# A minibinder for the cysteine protease Prp

The target is the ribosomal processing cysteine protease Prp from Lachnospiraceae; the sequence shown may be one domain of it.

Target sequence: MIRIRVLKNAQAVPVGLRSGGHAGYDQSGFDIICSAVSVLEQNLANSVHALTDARFTCEIDEKTGTFLFQLIDQNDEKAGLLLASCLLGLEAVQEAYGNDYLTITDQEV

Starting design, the first reference: QRYDLLRLFKRFTEAFKEQFGEDSEEYKEFARAVKRFEEDEENGGDEAEEAAEVNFLIIKLLRALA

Predicted complex (target, then binder):
């Protein structure tokens, strides 16, 4: 199971994304769910870097399969929109395969 | 910092092939689009053009999973 946490500030504004685990959909190492999540998450970081001036941090630990994206400029509208777009994609994956493989929950930071 | 999305798209393409078969039209269309993206990266381009190509591939990826 992949566990995704939507990081929200005290105003309930999404400001980050934390994920970890493996979907366990396919044992062969060709896990389509894990691949889709990785594309969406790393594209988020690339897009904020390329299309906005917002400062952020991004950490990937391939040994644990973890991803952590955090906005420093939490009120940047362009970065906020890109984060929302990523979350819509992750929600679409979750709806297609169900909670056995991917969960999405909020976390206050 | 920039992450190598081509590597990830190739990984997804292999998972797509495994799940839907190499003869499926959806796999063939996706694989061809990833190959075109790879060729465009080798020839260079600006960040906005690359972002648009990536977004197009992501839309195809999400349609394949729906």
């Amino acid at each position: 199971m992949i566990r995704i946490r939507v990081l929200k500030n005290a105003q309930a504004v999404p400001v980050g994304l934390r994920s970890g685990g493996h979907a366990g959909y396919d044992q062969s190492g060709f896990d389509i769910i894990c691949s889709a999540v990785s594309v969406l998450e790393q594209n988020l970081a690339n897009s904020v870097h390329a299309l906005t001036d917002a400062r952020f941090t991004c950490e990937i630990d391939e040994k644990t399969g973890t991803f952590l994206f955090q906005l420093i400029d939490q009120n940047d509208e362009k970065a906020g929109l890109l984060l929302a777009s990523c979350l819509l994609g992750l929600e679409a994956v979750q709806e297609a395969y169900g909670n056995d493989y991917l969960t999405i929950t909020d976390q206050e930071v | 910092q920039r992450y190598d999305l081509l590597r990830l798209f190739k990984r997804f393409t292999e998972a797509f092939k495994e799940q839907f078969g190499e003869d499926s039209e959806e796999y063939k269309e996706f694989a061809r689009a990833v190959k075109r993206f790879e060729e465009d990266e080798e020839n260079g381009g600006d960040e906005a053009e690359e972002a648009a190509e990536v977004n197009f591939l992501i839309i195809k990826l999400l349609r394949a999973l729906a």

Every structure and binding effect described here comes from computation; none was measured in a laboratory.

## Helix 1 of the binder, facing F30 to V39

Is F9Y/F12I/E14T, three changes on helix 1, harmful or helpful?

Prediction: Helpful, apparently, and by a large margin over the starting design. Y9 keeps F9's packing on target V39. F12 touches target I32, S35 and A36, while I12 keeps only S35. E14 lies against target F30, and T14 makes no steady contact. The binder also shifts: A48 now reaches target L51, and L62 gains I32 plus a backbone hydrogen bond to Y97. Taking E14's charge away from nonpolar F30 may help, but the three changes are not separated. All three carry forward into the new reference.

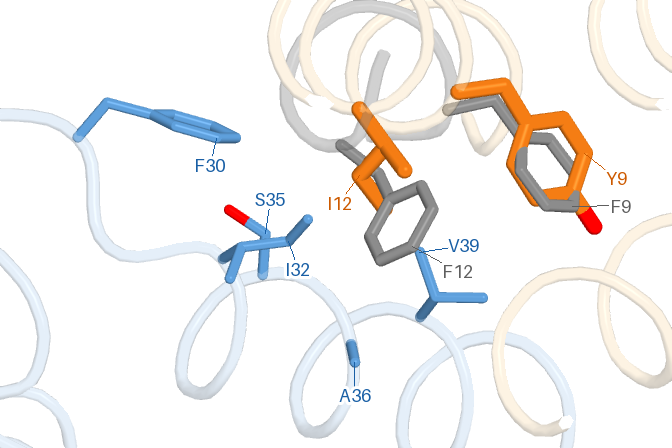
Close-up of F9Y/F12I near target F30, I32, S35, A36 and V39, with the old side chains gray, the new ones orange and the target's residues blue. Throughout, dashed lines are the polar contacts of just the one model drawn; the discussion ignores those that don't recur across predictions.

Describe how the R2N/Y9F/R11K variant binds the target compared with the reference.

Prediction: It binds far more weakly than the reference. Yet the contacts hardly move. In the loop before helix 1, R2 and N2 both sit only near target N46. On the helix, F9 still packs on V39 and K11 still packs on F30, as Y9 and R11 do. Y3 gains N46, while A48 loses L51. That one loss seems too small to explain the drop, so the cause stays open. The reference is unchanged.

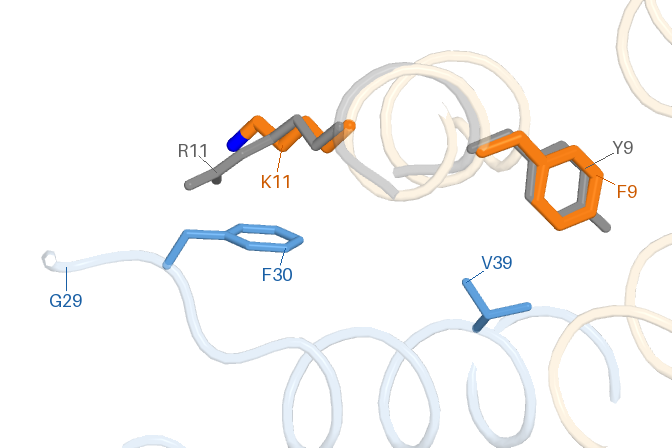
Close-up of Y9F/R11K near target G29, F30 and V39.

Is it true that L8H/A15P/I58V would leave binding to the target unaffected?

Prediction: Yes, essentially unaffected. On helix 1, L8 packs on target S38 and V39, and H8 keeps only V39. P15 holds A15's contact with F30 and adds I32. On helix 3, V58 stays on A36 just as I58 does. Elsewhere, Y3 gains N46, L5 gains V39, and the N55 side chain hydrogen-bonds to the backbone of V39. These gains may offset the lost S38 contact. None of the changes is carried forward.

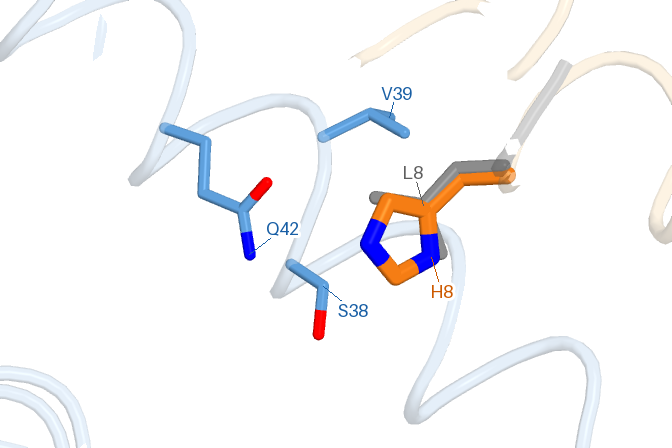
Close-up of L8H near target S38, V39 and Q42.

## Helix 3 and the C-terminal tail

Is R2H/N55Y/R63V harmful or helpful?

Prediction: Harmful, apparently, and severely so. H2 stays near target N46, as R2 does. On helix 3, N55 only skirts V39, L40 and N43, whereas Y55 packs on L40 and N43 and its side chain hydrogen-bonds to the backbone of S85. V63 packs on A96, which R63 merely approaches. I58, I59 and L62 gain contacts too, and only A48's touch on L51 disappears. The contacts do not explain this result. The reference remains in place.

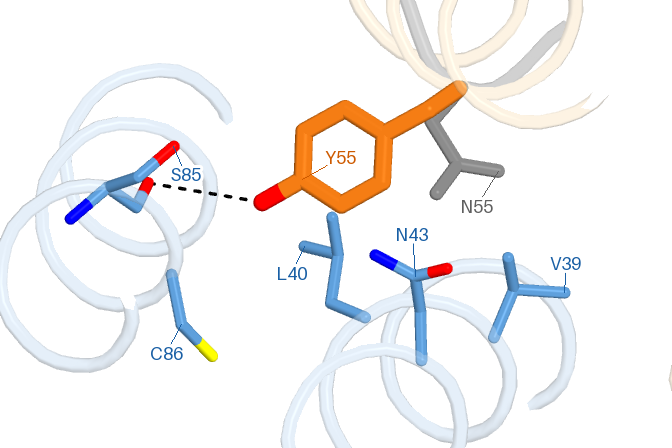
Close-up of N55Y near target V39, L40, N43, S85 and C86.

Describe how the A48L/L62E/A66L variant binds the target compared with the reference.

Prediction: It binds far more weakly than the reference, and the model finds no placement it can trust. In the reference, helix 3 sets A48 on target L51 and L62 on I32 and Y97, with L62's backbone hydrogen-bonded to Y97. A66, in the tail, packs on A96 and Y97. A likely problem is E62, which puts a negative charge where a nonpolar side chain meets I32, though the other two changes may contribute. All three are dropped.

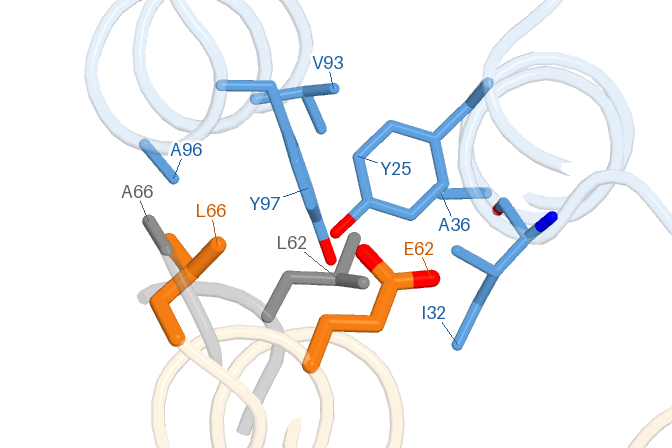
Close-up of L62E/A66L near target Y25, I32, A36, V93, A96 and Y97.

## Helices 1 and 3 side by side

Is it true that L5Y/F16M/A51M would leave binding to the target unaffected?

Prediction: No, binding would drop, and by a lot; the modelled complex has no dependable arrangement. In the reference, L5 on helix 1 packs on target Q42 and N43, F16 further along packs on I32, and A51 on helix 3 comes close to N43. Y5 and M51 are both larger than the residues they replace, so crowding near N43 is one possible reason. The reference carries on as before.

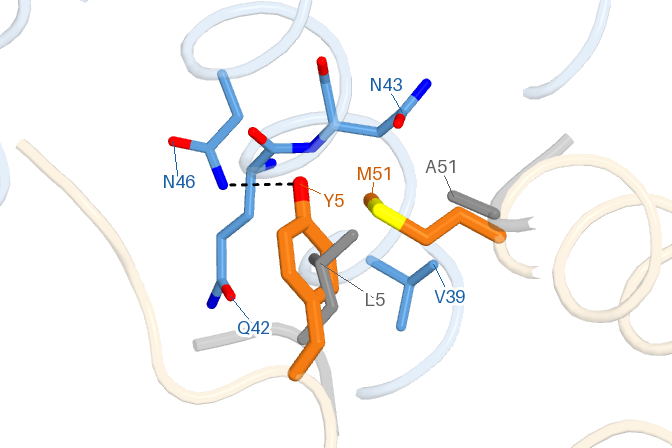
Close-up of L5Y/A51M near target V39, Q42, N43 and N46.

Is Y9E/A15G/L65A harmful or helpful?

Prediction: Harmful, apparently, to a large degree, with the bound position left uncertain. The reference has Y9 on target V39 and A15 on F30, both from helix 1, and L65 at the end of helix 3 near Y97. E9 would bring a charge to nonpolar V39, which probably suits it poorly. The smaller G15 and A65 could matter as well, and nothing here separates them. The reference keeps its residues.

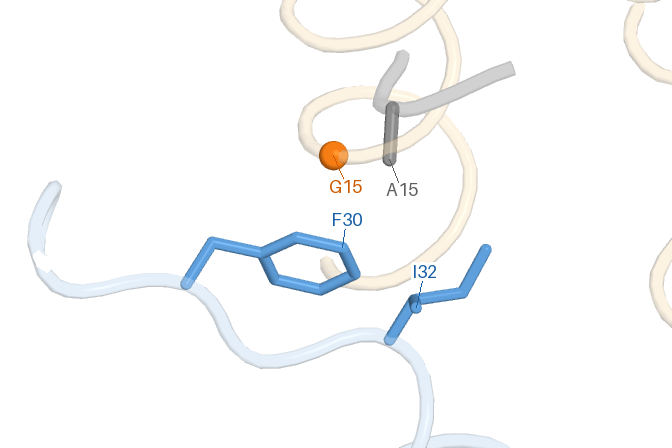
Close-up of A15G near target F30 and I32.

Describe how the A51P/N55Q/L62K variant binds the target compared with the reference.

Prediction: It binds far more weakly than the reference, again without a reliable placement. All three changes are on helix 3. A51 and N55 sit close to target N43 without firm packing, while L62 packs on I32 and Y97. K62 puts a positive charge beside I32, as E62 puts a negative one there, and a charged side chain of either sign is probably a poor match. P51 and Q55 share the blame or not; the trial cannot say. The reference does not change.

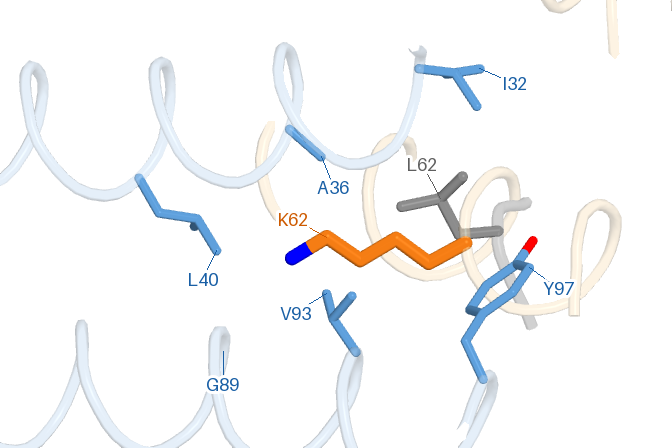
Close-up of L62K, with the variant laid onto the earlier design's pose, near target I32, A36, L40, G89, V93 and Y97.

## The V39 and N43 patch

Is it true that R2N/Y9F/N55I would leave binding to the target unaffected?

Prediction: No, binding would rise, by a clear step. N2 remains near target N46, and F9 packs on V39 as Y9 does. On helix 3, I55 packs firmly on V39 and N43, where N55 only comes near. Q1 also gains F56, and I58 gains V39. Nonpolar I55 probably suits V39 better than polar N55. R2N and Y9F also appear in the much weaker candidate with R11K, so N55I is a plausible contributor, not a proven one. All three changes carry forward into a new reference.

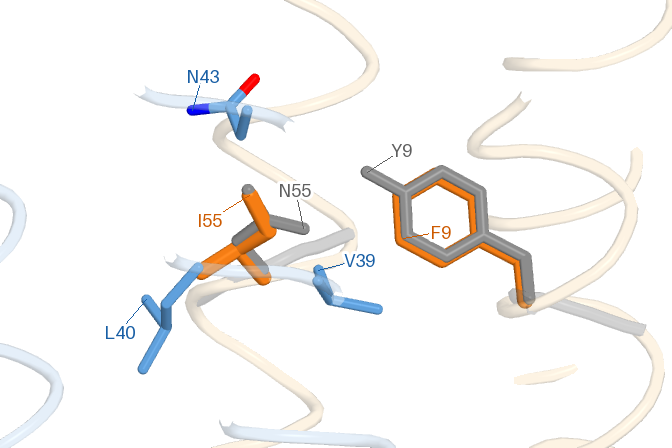
Close-up of Y9F/N55I near target V39, L40 and N43.

Is R11E/A51K/I59M harmful or helpful?

Prediction: Harmful, apparently, though less drastically than many candidates before it. On helix 1, E11 keeps R11's packing on target F30. On helix 3, K51 packs on N43 and hydrogen-bonds to it, where A51 only approaches, and M59 packs on G89 and V93, which I59 merely nears. I12 gains I32. With contacts gained and none lost, the contacts offer no explanation. The changes are set aside.

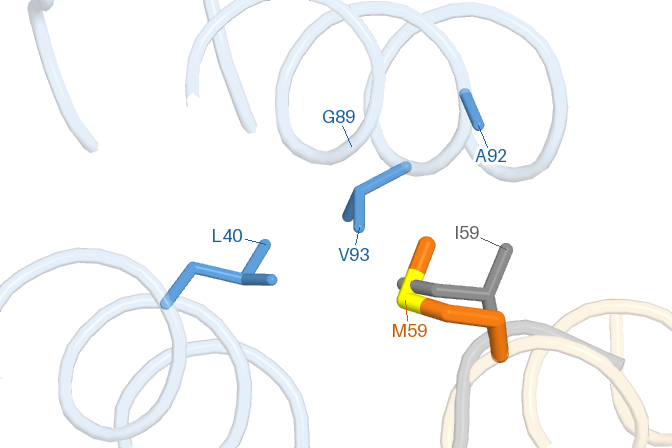
Close-up of I59M near target L40, G89, A92 and V93.

Describe how the I55S/I59F/A66P variant binds the target compared with the reference.

Prediction: It binds far more weakly than the reference, and its modelled pose cannot be relied on. I55 packs on target V39 and N43, I59 sits close to L40, G89, A92 and V93, and A66 packs on A96 and Y97. S55 is small and polar, so it probably gives V39 little to pack against. F59 and P66 may add to the damage. I55, I59 and A66 all stay.

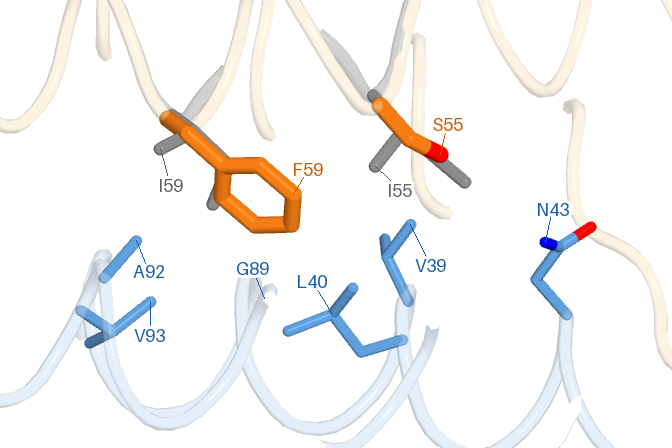
Close-up of I55S/I59F near target V39, L40, N43, G89, A92 and V93.

Is it true that Q1V/A48G/I58S would leave binding to the target unaffected?

Prediction: No, binding would drop heavily. In the N-terminal loop, Q1 packs on target H49 and F56; V1 keeps F56 and trades H49 for A45. On helix 3, G48 loses A48's contact with L51, and S58 loses I58's contact with V39. The likely reason is that G48 and S58 offer too little nonpolar surface, though their effects are not separated from Q1V. The reference holds.

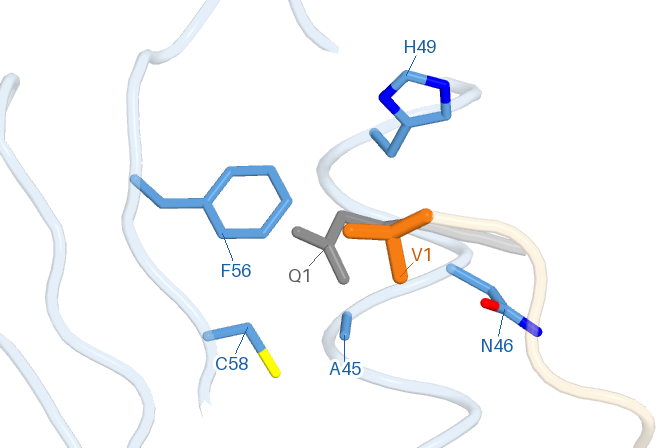
Close-up of Q1V near target A45, N46, H49, F56 and C58.

## Helix 1 again, with the tail

Is F9M/F16M/A66S harmful or helpful?

Prediction: Harmful, apparently, by a wide margin. M9 loses F9's packing on target V39, and M16 loses F16's on I32. S66 keeps A96, and its side chain hydrogen-bonds to that residue's backbone, but it gives up Y97. R11 and A15 leave F30, and L62's backbone bond to Y97 is gone. New contacts from I58 to A36 and L62 to V93 do not compensate. Flexible methionine may be a poor stand-in for the aromatic rings. Nothing is carried forward.

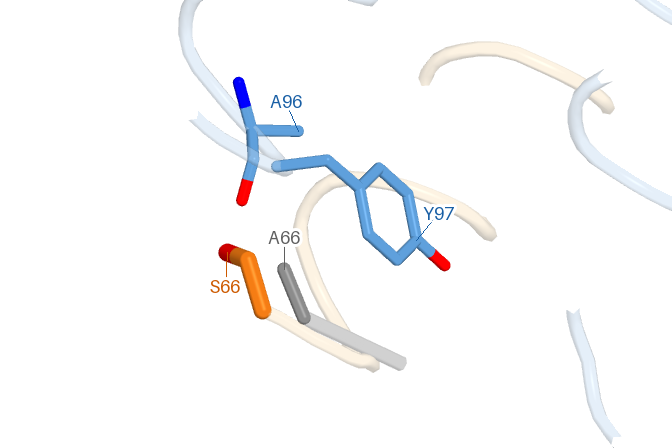
Close-up of A66S near target A96 and Y97.

Describe how the R11K/A15D/E39R variant binds the target compared with the reference.

Prediction: It binds just as the reference does, near enough. On helix 1, R11 packs on target F30, but K11 only comes near S35. A15 packs on F30 and I32, and D15 keeps I32 alone. Residue 39, on helix 2, has no steady target contact as E or R. The lost F30 contacts are perhaps worth little by themselves. The reference stays as it is.

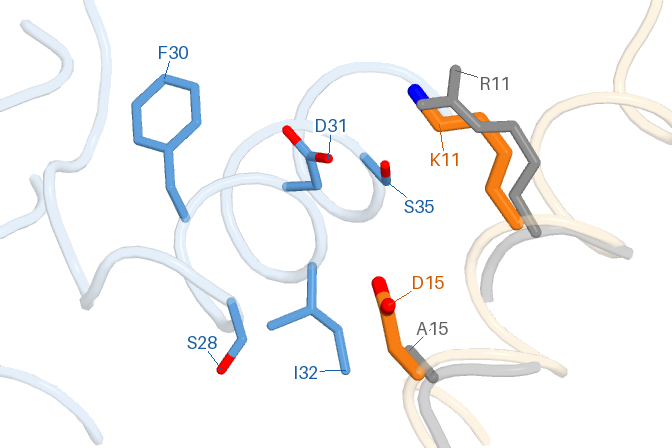
Close-up of R11K/A15D near target S28, F30, D31, I32 and S35.

Is it true that N2R/I55K/I58L would leave binding to the target unaffected?

Prediction: No, binding would drop, and far. R2 stays near target N46, like N2. On helix 3, K55 holds V39 and swaps N43 for L40, while L58 keeps V39 and adds A36. A15 loses I32. The charge on K55 probably fits nonpolar V39 less well than I55 does, although the three changes are not told apart. The reference keeps N2, I55 and I58.

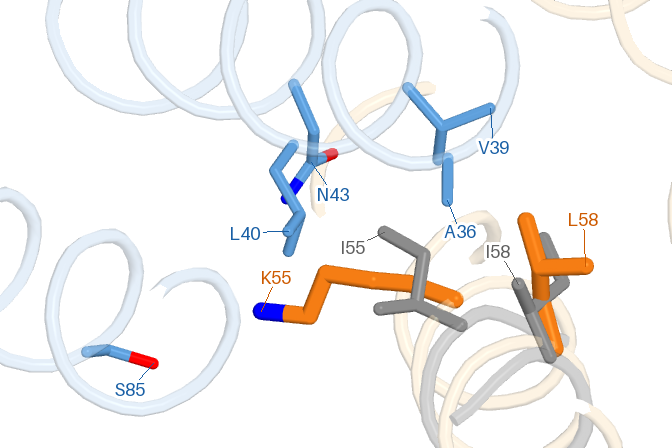
Close-up of I55K/I58L near target A36, V39, L40, N43 and S85.

Is F9L/R11K/A66S harmful or helpful?

Prediction: Harmful, apparently, and strongly. L9 still packs on target V39, and K11 still packs on F30. S66, however, only nears Y97 and loses A66's packing on A96. A15 and F16 leave I32, and I55 leaves V39. The gains are I12 on I32, V54 on N43 and a backbone hydrogen bond from A51 to N43. Replacing F9's aromatic ring may be part of the cost. The reference survives unchanged.

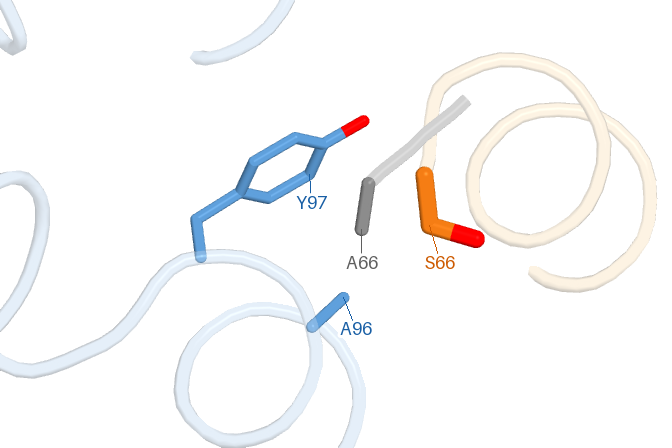
Close-up of A66S near target A96 and Y97.

## What this target wants from a binder

The best design is the R2N/Y9F/N55I candidate, predicted to bind far better than the start. It differs from the start by R2N, F12I, E14T and N55I; position 9 is back to F.

Final design: QNYDLLRLFKRITTAFKEQFGEDSEEYKEFARAVKRFEEDEENGGDEAEEAAEVIFLIIKLLRALA

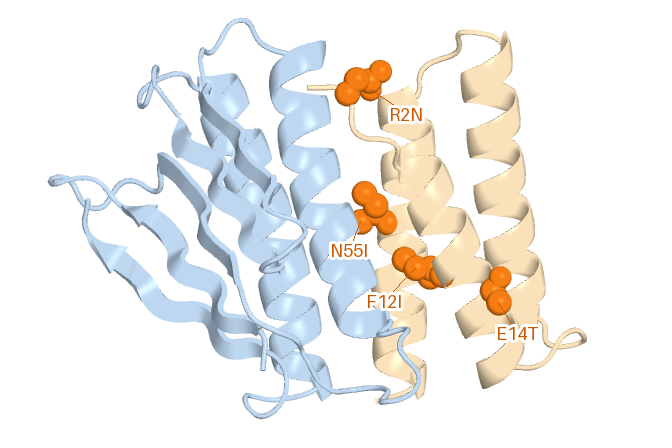
The whole final complex, with the target pale blue, the binder pale orange and the side chains that differ from the start as orange spheres.

The predictions favor a nonpolar face across the two long helices. Toward target V39 and N43, they favor F or Y at 9 and I at 55; E, M and L at 9, and Y, Q, S and K at 55, all appear in much weaker candidates. Position 58 accepts V in a neutral candidate, while S there accompanies a large loss. Toward I32 and Y97, they favor L62 and F16, and advise against a charge at 62. At the edges, A48 on L51 and A66 on A96 and Y97 are best left alone, since every candidate that alters either is much weaker.

Positions 11 and 15 look more forgiving: R11K and A15D together cost almost nothing, and A15P sits in another neutral candidate. Since changes were tried in groups, these are leanings rather than rules. More contacts do not guarantee a better prediction, as N55Y shows.